Target, a DUF3343 domain-containing protein from a Christensenellaceae bacterium: MKEELSLVIAFDATSDAFAAEDVFRQNGLSGRLIPLPESISAGCGLAWRAESNLEKELTDALKSIDITSAHIYYLIL

Starting binder, a nanobody numbered sequentially along its chain: EVQLVESGGGLVQAGESLRLSCAASGSVSSFDIGGWYRQPPGKQREGVAAILANGQANYAESVKGRFAISKANAKNTVYLQMNSLRPEDTAVYYCKVIIGRAEYWGQGTQVTVSS

Here is the predicted structure of the unmutated complex.
Amino acid sequence: MKEELSLVIAFDATSDAFAAEDVFRQNGLSGRLIPLPESISAGCGLAWRAESNLEKELTDALKSIDITSAHIYYLIL
Amino acid sequence: EVQLVESGGGLVQAGESLRLSCAASGSVSSFDIGGWYRQPPGKQREGVAAILANGQANYAESVKGRFAISKANAKNTVYLQMNSLRPEDTAVYYCKVIIGRAEYWGQGTQVTVSS
Repeated sequence: MKEELSLVIAFDATSDAFAAEDVFRQNGLSGRLIPLPESISAGCGLAWRAESNLEKELTDALKSIDITSAHIYYLIL
Repeated sequence: EVQLVESGGGLVQAGESLRLSCAASGSVSSFDIGGWYRQPPGKQREGVAAILANGQANYAESVKGRFAISKANAKNTVYLQMNSLRPEDTAVYYCKVIIGRAEYWGQGTQVTVSS
């Protein structure tokens, strides 16, 4: 069992999760979709997992496509 | 290594249905997320539907109510039932699966919907 501190982004809607994935890929930002961790009680069931040092890059990308309902968590996964 | 093979694409008239299949081969454990994406002509690839290991389905708003994603775990296969097809659904459809830290993509299958 390997666990590491990860940046996790939860989305209010599935469409937002898909749009975020697209813009992250377009900007060359590493990461992948994961099932929403059980410790997060709100969200659409999909989340983005990334390295913990990418918050600014990821949030800038989300802002570029007007996603403002994303919720950021730092979790050991 | 996991390989994904999509099938079921083709040319149909608006209002008709198609069912896409994505068969995973190789050393496949259960997947965490199975999904379908599409790339319309001249546009960027976009997410269509995803299914979680527990069976929960998630859809893009543009297909909700018309498309249904499902899986057959014993066959390592993900399906996309596409009903009430519209010309704007015309795209190359790609399957993706996520297993742990790995992400696998199929080569795509063309779906063309004429009016």

The site combines a helical stretch of the target, bearing Thr14, Phe18, Glu21 and Arg25, with a strand from Arg32 to Pro35 and the nearby Leu46. All structures and binding effects here come from computation, not measurement. Each mutant is compared with its parent, the best design so far, and every substitution is in the binder.

## Position 50

Ala50 in CDR2 rests against the target's Phe18. How does Ala50 to Leu affect complex formation?

It is predicted to make little difference, so the parent stays. Leucine also reaches the target's Leu46, without apparent benefit.

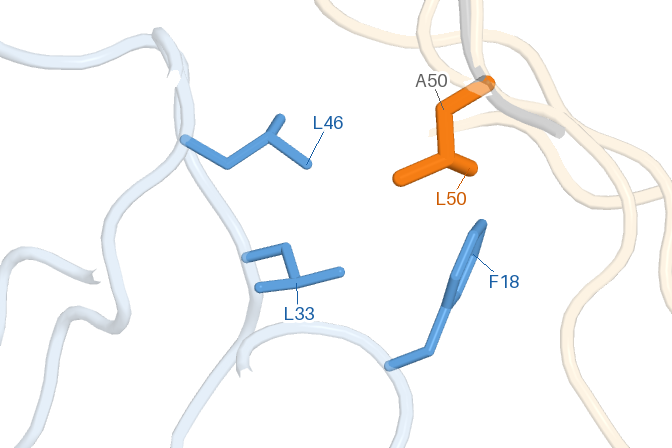
Ala50 to Leu near Phe18, Leu33 and Leu46, with the old side chain gray, the new one orange and target residues blue. Here and below, any dashes link polar atoms that lie close in one sampled model; the text goes by what most predictions agree on, which may be fewer bonds.

## Position 52

Leu52 in CDR2 lies against the target's Pro35. Does Leu52 to Trp enhance affinity?

No, predicted affinity is diminished. The mutant has no reliable placement on the target, perhaps because the indole ring is too bulky here.

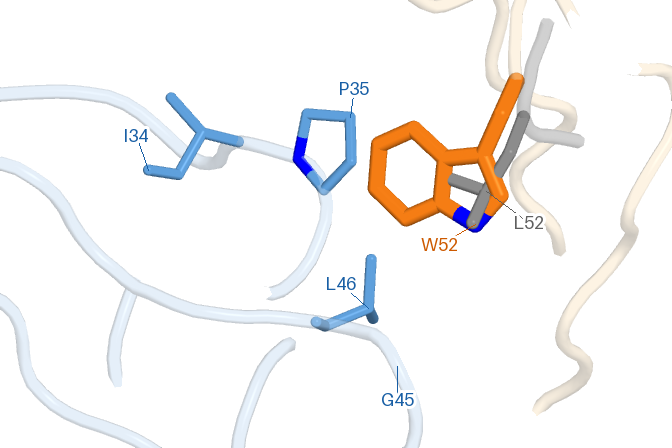
Leu52 to Trp beside target Ile34, Pro35, Gly45 and Leu46.

## Positions 50, 100 and 101

Ala50 touches the target's Phe18, and Gly100's backbone hydrogen-bonds to its Arg32. Arg101 forms a salt bridge with target Glu4 and lies against Arg32, near Arg49. What do Ala50 to Ser, Gly100 to Lys and Arg101 to Lys do to binding?

They are predicted to impair it, and the binding geometry becomes uncertain. Extra positive charge near target arginines may contribute, but no substitution can be singled out.

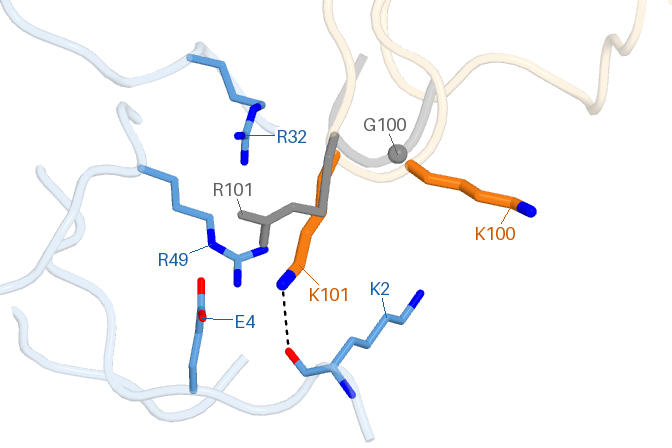
Gly100 to Lys and Arg101 to Lys near target Lys2, Glu4, Arg32 and Arg49.

## Position 58

Asn58 in CDR2 sits against the target's Thr14 and Leu46. Is Asn58 to Leu an improvement or a regression?

A large predicted improvement, and this becomes the parent. Leucine keeps those neighbours and adds Cys44 and Gly45. This largely nonpolar patch probably suits a hydrocarbon surface better than an amide with no hydrogen-bond partner.

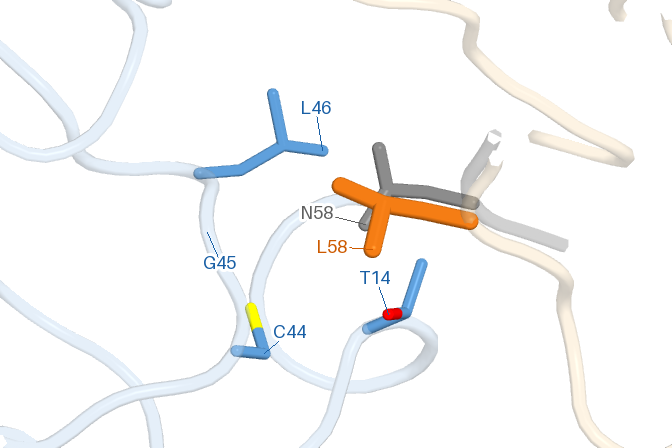
Asn58 to Leu among target Thr14, Cys44, Gly45 and Leu46.

## Positions 32, 52 and 101

Asp32 in CDR1 grazes the target's Pro35, while Leu52 lightly touches Pro35, Gly45 and Leu46. Arg101 now lies against target Arg32 and hydrogen-bonds to Lys2's backbone. How do Asp32 to Gln, Leu52 to Ile and Arg101 to Gly affect complex formation?

It is predicted to be strongly disfavoured. Ile52 packs more closely, Gln32 still grazes Pro35, and Gly101's backbone bonds to Arg32. However, binder Glu61 loses a backbone hydrogen bond to Ser15, and Ile98 leaves Leu33. The binder may have shifted, through any of these substitutions.

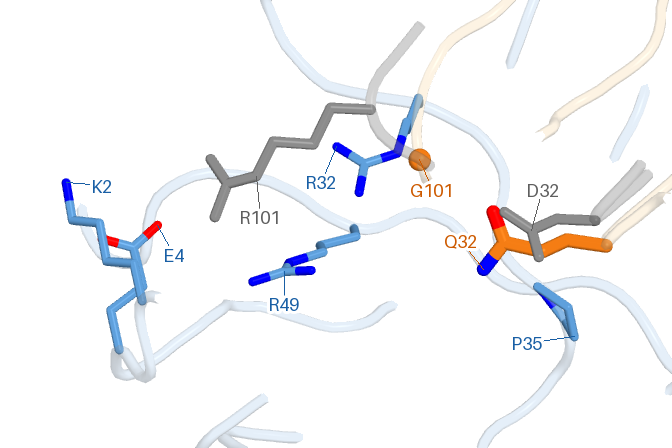
Asp32 to Gln and Arg101 to Gly near target Lys2, Glu4, Arg32, Pro35 and Arg49.

## Position 34

Gly34 in CDR1 has no lasting contact with the target. Does Gly34 to Met enhance affinity?

No, predicted affinity is comparable, and the parent stays. Methionine does not engage the target either.

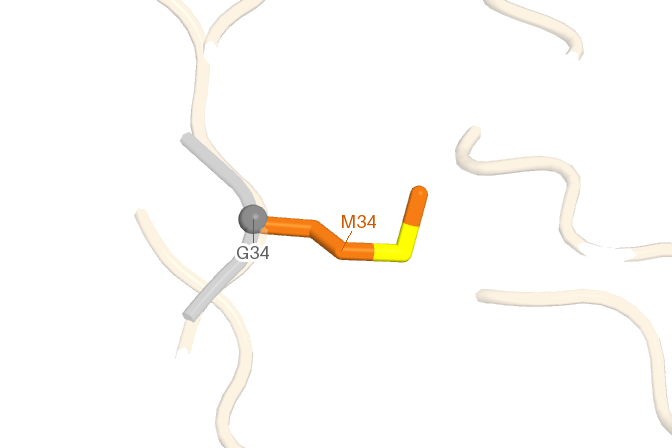
Gly34 to Met, with no target residue close enough to draw.

## Position 32

Asp32 just brushes the target's Pro35. What does Asp32 to Trp do to binding?

It is predicted to impair binding severely. Tryptophan makes no stable contact, and losing so light a touch hardly explains the drop. Aspartate's small size or negative charge may matter to the loop.

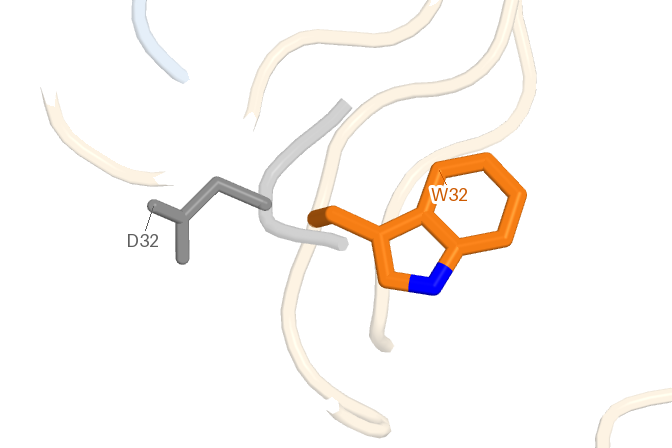
Asp32 to Trp, with no target residue within drawing range.

## Position 98

Ile98 in CDR3 packs against the target's Leu33. Is Ile98 to Ser an improvement or a regression?

A predicted improvement, which is carried forward. Serine has no persistent target contact, so the contacts do not explain the gain. A smaller residue might let CDR3 settle more comfortably.

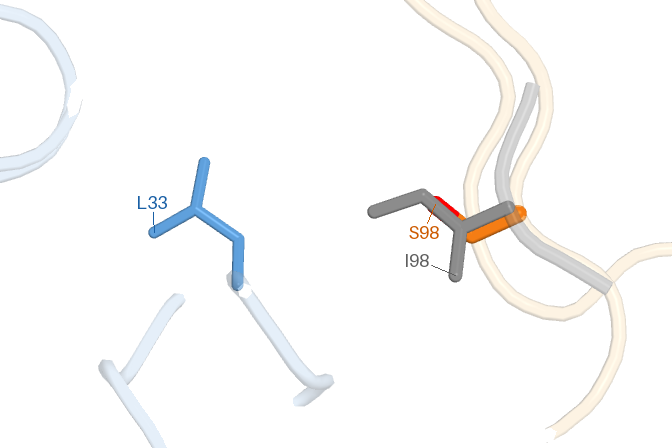
Ile98 to Ser beside target Leu33.

## Position 59

Tyr59 in CDR2 skims the target's Thr14. How does Tyr59 to Asn affect complex formation?

It is predicted to be essentially unaffected, so the parent stays. Asparagine keeps the light touch, and binder Leu52 settles against Pro35. The aromatic ring seems dispensable.

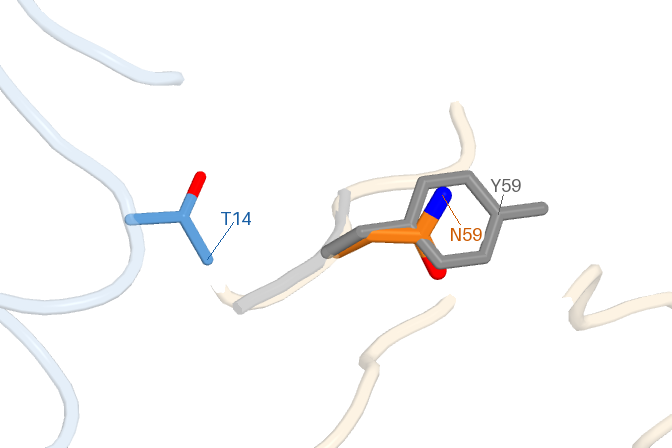
Tyr59 to Asn beside target Thr14.

## Positions 34, 53 and 59

Gly34 and Ala53 make no regular target contact, and Tyr59 skims the target's Thr14. Do Gly34 to Met, Ala53 to Ser and Tyr59 to Asn together enhance affinity?

Yes, predicted affinity is enhanced, and all three are carried forward. Ser53 grazes Pro35, Asn59 still skims Thr14, Met34 stays clear, and binder Arg101 stops leaning on Arg32. Met34 and Asn59 are each neutral alone, but Ser53 is untested alone, so the gain may come from it or from the combination.

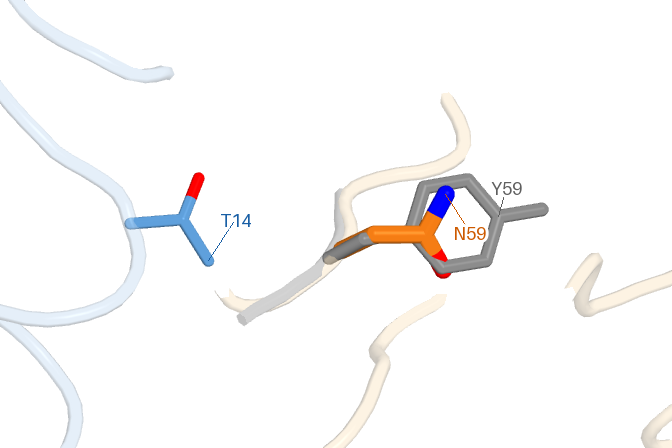
Tyr59 to Asn, one of the three substitutions, beside target Thr14.

## Position 58 again

Leu58 now covers the target's Gly45 and Leu46. What does Leu58 to Thr do to binding?

Predicted binding is about unchanged, and leucine stays. Threonine touches Leu46 and Thr14 and hydrogen-bonds to Thr14, while binder Ala50 gains contact with Leu46. A methyl group plus a satisfied hydroxyl can apparently substitute for leucine's larger surface.

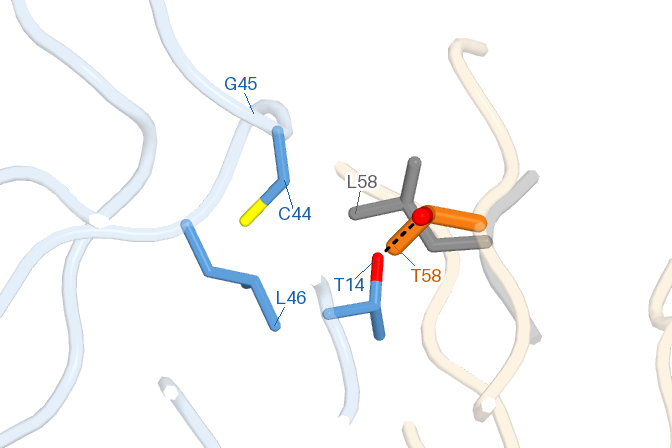
Leu58 to Thr among target Thr14, Cys44, Gly45 and Leu46.

## Position 32 again

In this parent, Asp32 rests against the target's Pro35. Is Asp32 to Phe an improvement or a regression?

A predicted regression. Phenylalanine keeps the Pro35 contact, but binder Gly100 loses its backbone hydrogen bond to Arg32. As with tryptophan, replacing a small acid with a ring may unsettle the nearby loops.

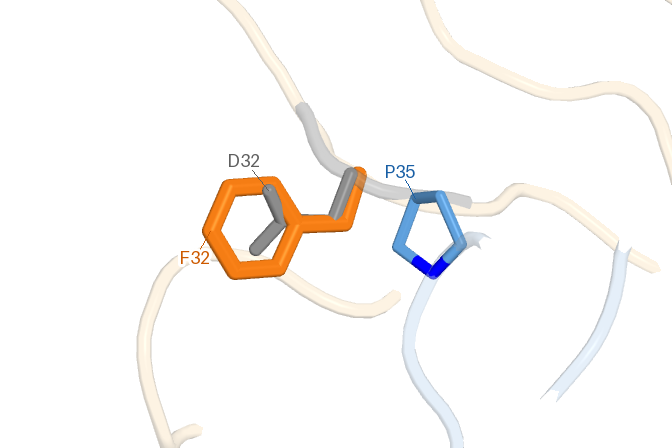
Asp32 to Phe beside target Pro35.

## Position 103

Glu103 in CDR3 forms a salt bridge with the target's Arg25, close to the like-charged Glu21. How does Glu103 to Asp affect complex formation?

It is predicted to be disfavoured. Aspartate pairs with Arg32 instead and remains near Glu21, while binder Arg101 is no longer close to Arg32. Glutamate's extra methylene probably supplies the reach to Arg25.

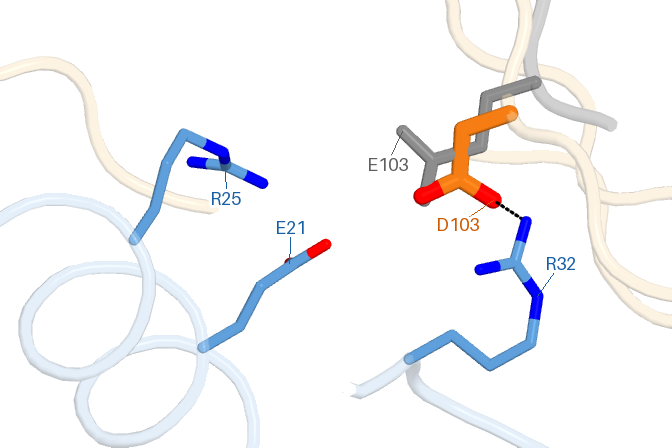
Glu103 to Asp near target Glu21, Arg25 and Arg32.

## Position 101

Arg101 now merely sits near the target's like-charged Arg32. Does Arg101 to Ser enhance affinity?

No, predicted affinity is comparable, and arginine stays. Serine brushes Arg32. Removing the charge brings no clear gain, so any repulsion is probably mild.

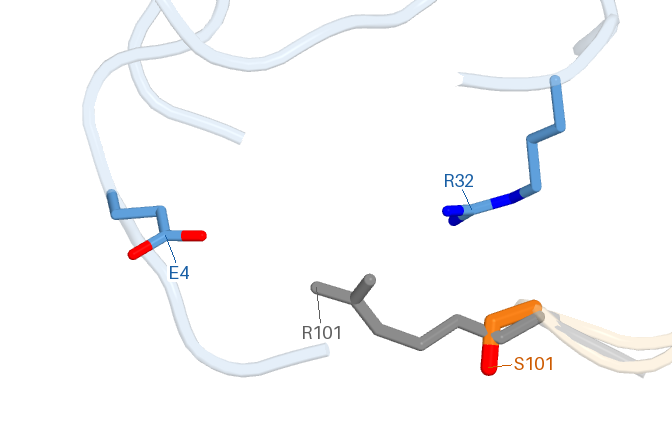
Arg101 to Ser near target Glu4 and Arg32.

## Positions 33, 58 and 103

Ile33 in CDR1 nestles against the target's Leu33, Ile34, Pro35 and Leu46. Leu58 covers Gly45 and Leu46, and Glu103 pairs with Arg25. What do Ile33 to Val, Leu58 to Ser and Glu103 to Ser do to binding?

They are predicted to impair it greatly, leaving no trustworthy model of the complex. Trimming two nonpolar side chains and removing a salt bridge plausibly costs too much, though the individual shares are unknown.

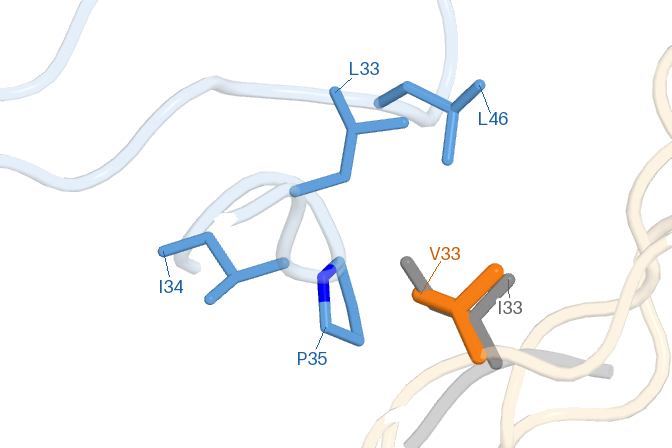
Ile33 to Val beside target Leu33, Ile34, Pro35 and Leu46.

## Position 59 again

Asn59 lightly touches the target's Thr14. Is Asn59 to His an improvement or a regression?

Neither; it is predicted to perform on par, and asparagine stays. Histidine makes the same glancing contact, suggesting a tolerant position at the rim.

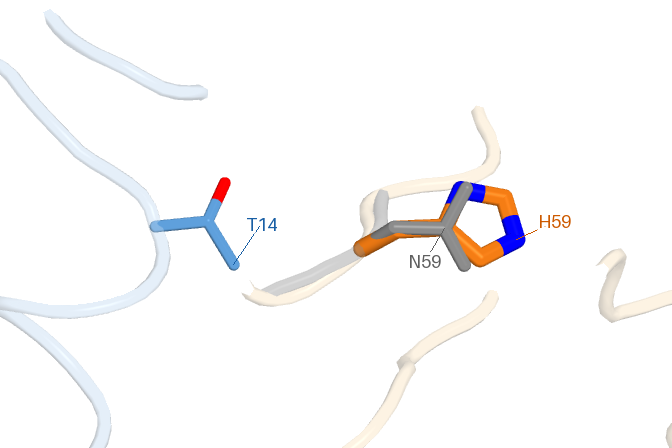
Asn59 to His beside target Thr14.

## Positions 50, 52 and 53

Ala50 grazes the target's Phe18, Leu52 lies against Gly45, and Ser53 brushes Pro35. How do Ala50 to Leu, Leu52 to Phe and Ser53 to Arg affect complex formation?

It is predicted to be strongly disfavoured. Leu50 meets Phe18, Leu33 and Leu46, Phe52 spreads over Leu33 to Pro35 and Leu46, and Arg53 finds no steady partner. Binder Asp32 gains a salt bridge to Arg32, and Asn59 a backbone bond to Thr14. Yet Asp32 loses Pro35, and Ile33 loses Ile34 and Pro35. The added bulk seems to displace CDR1, which would fit the Trp52 result, but Phe52 is not tested alone.

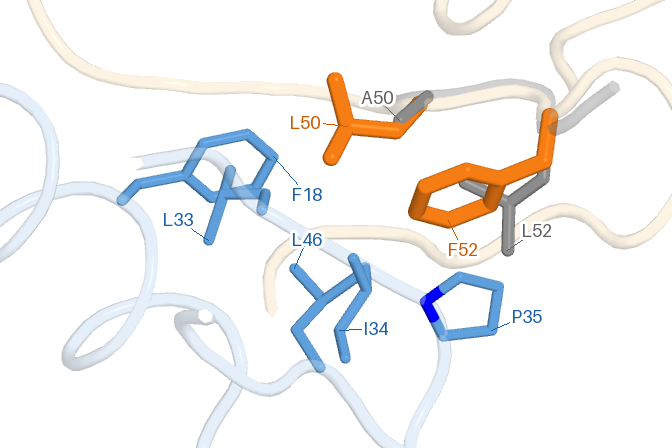
Ala50 to Leu and Leu52 to Phe near target Phe18, Leu33, Ile34, Pro35 and Leu46, with the old binder laid onto the new pose.

## What the target asks of a binder

The best design carries Gly34 to Met, Ala53 to Ser, Asn58 to Leu, Tyr59 to Asn and Ile98 to Ser: EVQLVESGGGLVQAGESLRLSCAASGSVSSFDIMGWYRQPPGKQREGVAAILSNGQALNAESVKGRFAISKANAKNTVYLQMNSLRPEDTAVYYCKVSIGRAEYWGQGTQVTVSS

Its interface is modelled with confidence, and it is predicted to bind far better than the start.

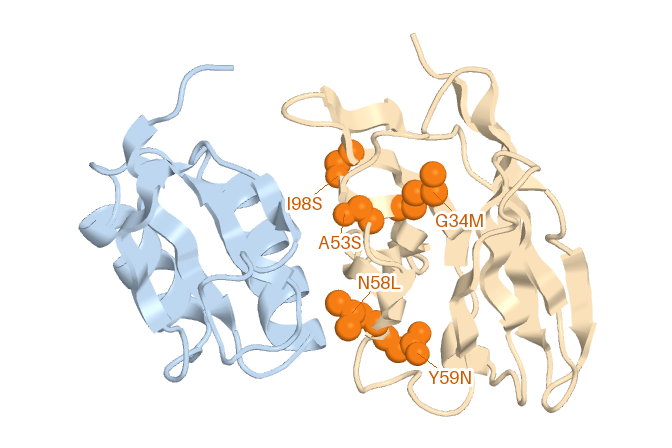
The final complex, with the target pale blue, the binder pale orange and the changed side chains as orange spheres.

The predictions favour moderately sized aliphatic side chains over the target's Leu33 to Pro35, Gly45 and Leu46, supplied by binder Ile33, Leu52 and Leu58. Position 58 gives the largest gain, and threonine serves about as well as leucine there. They also favour Asp32, a small Ser98, and glutamate at 103 to reach the target's Arg25.

Other modelled contacts are never tested singly. Binder Tyr37 lies against Phe18 and hydrogen-bonds to Glu21, which also pairs with binder Lys96. Binder Gln44 bonds to Gln26, Glu61 to Thr14 and Ser15, and Gly100's backbone to Arg32.

Positions 34, 50, 59 and 101 tolerate the single substitutions tried. The predictions argue against aromatic rings at 32 and 52, a shorter acid at 103, and trimming 33, 58 and 103 together.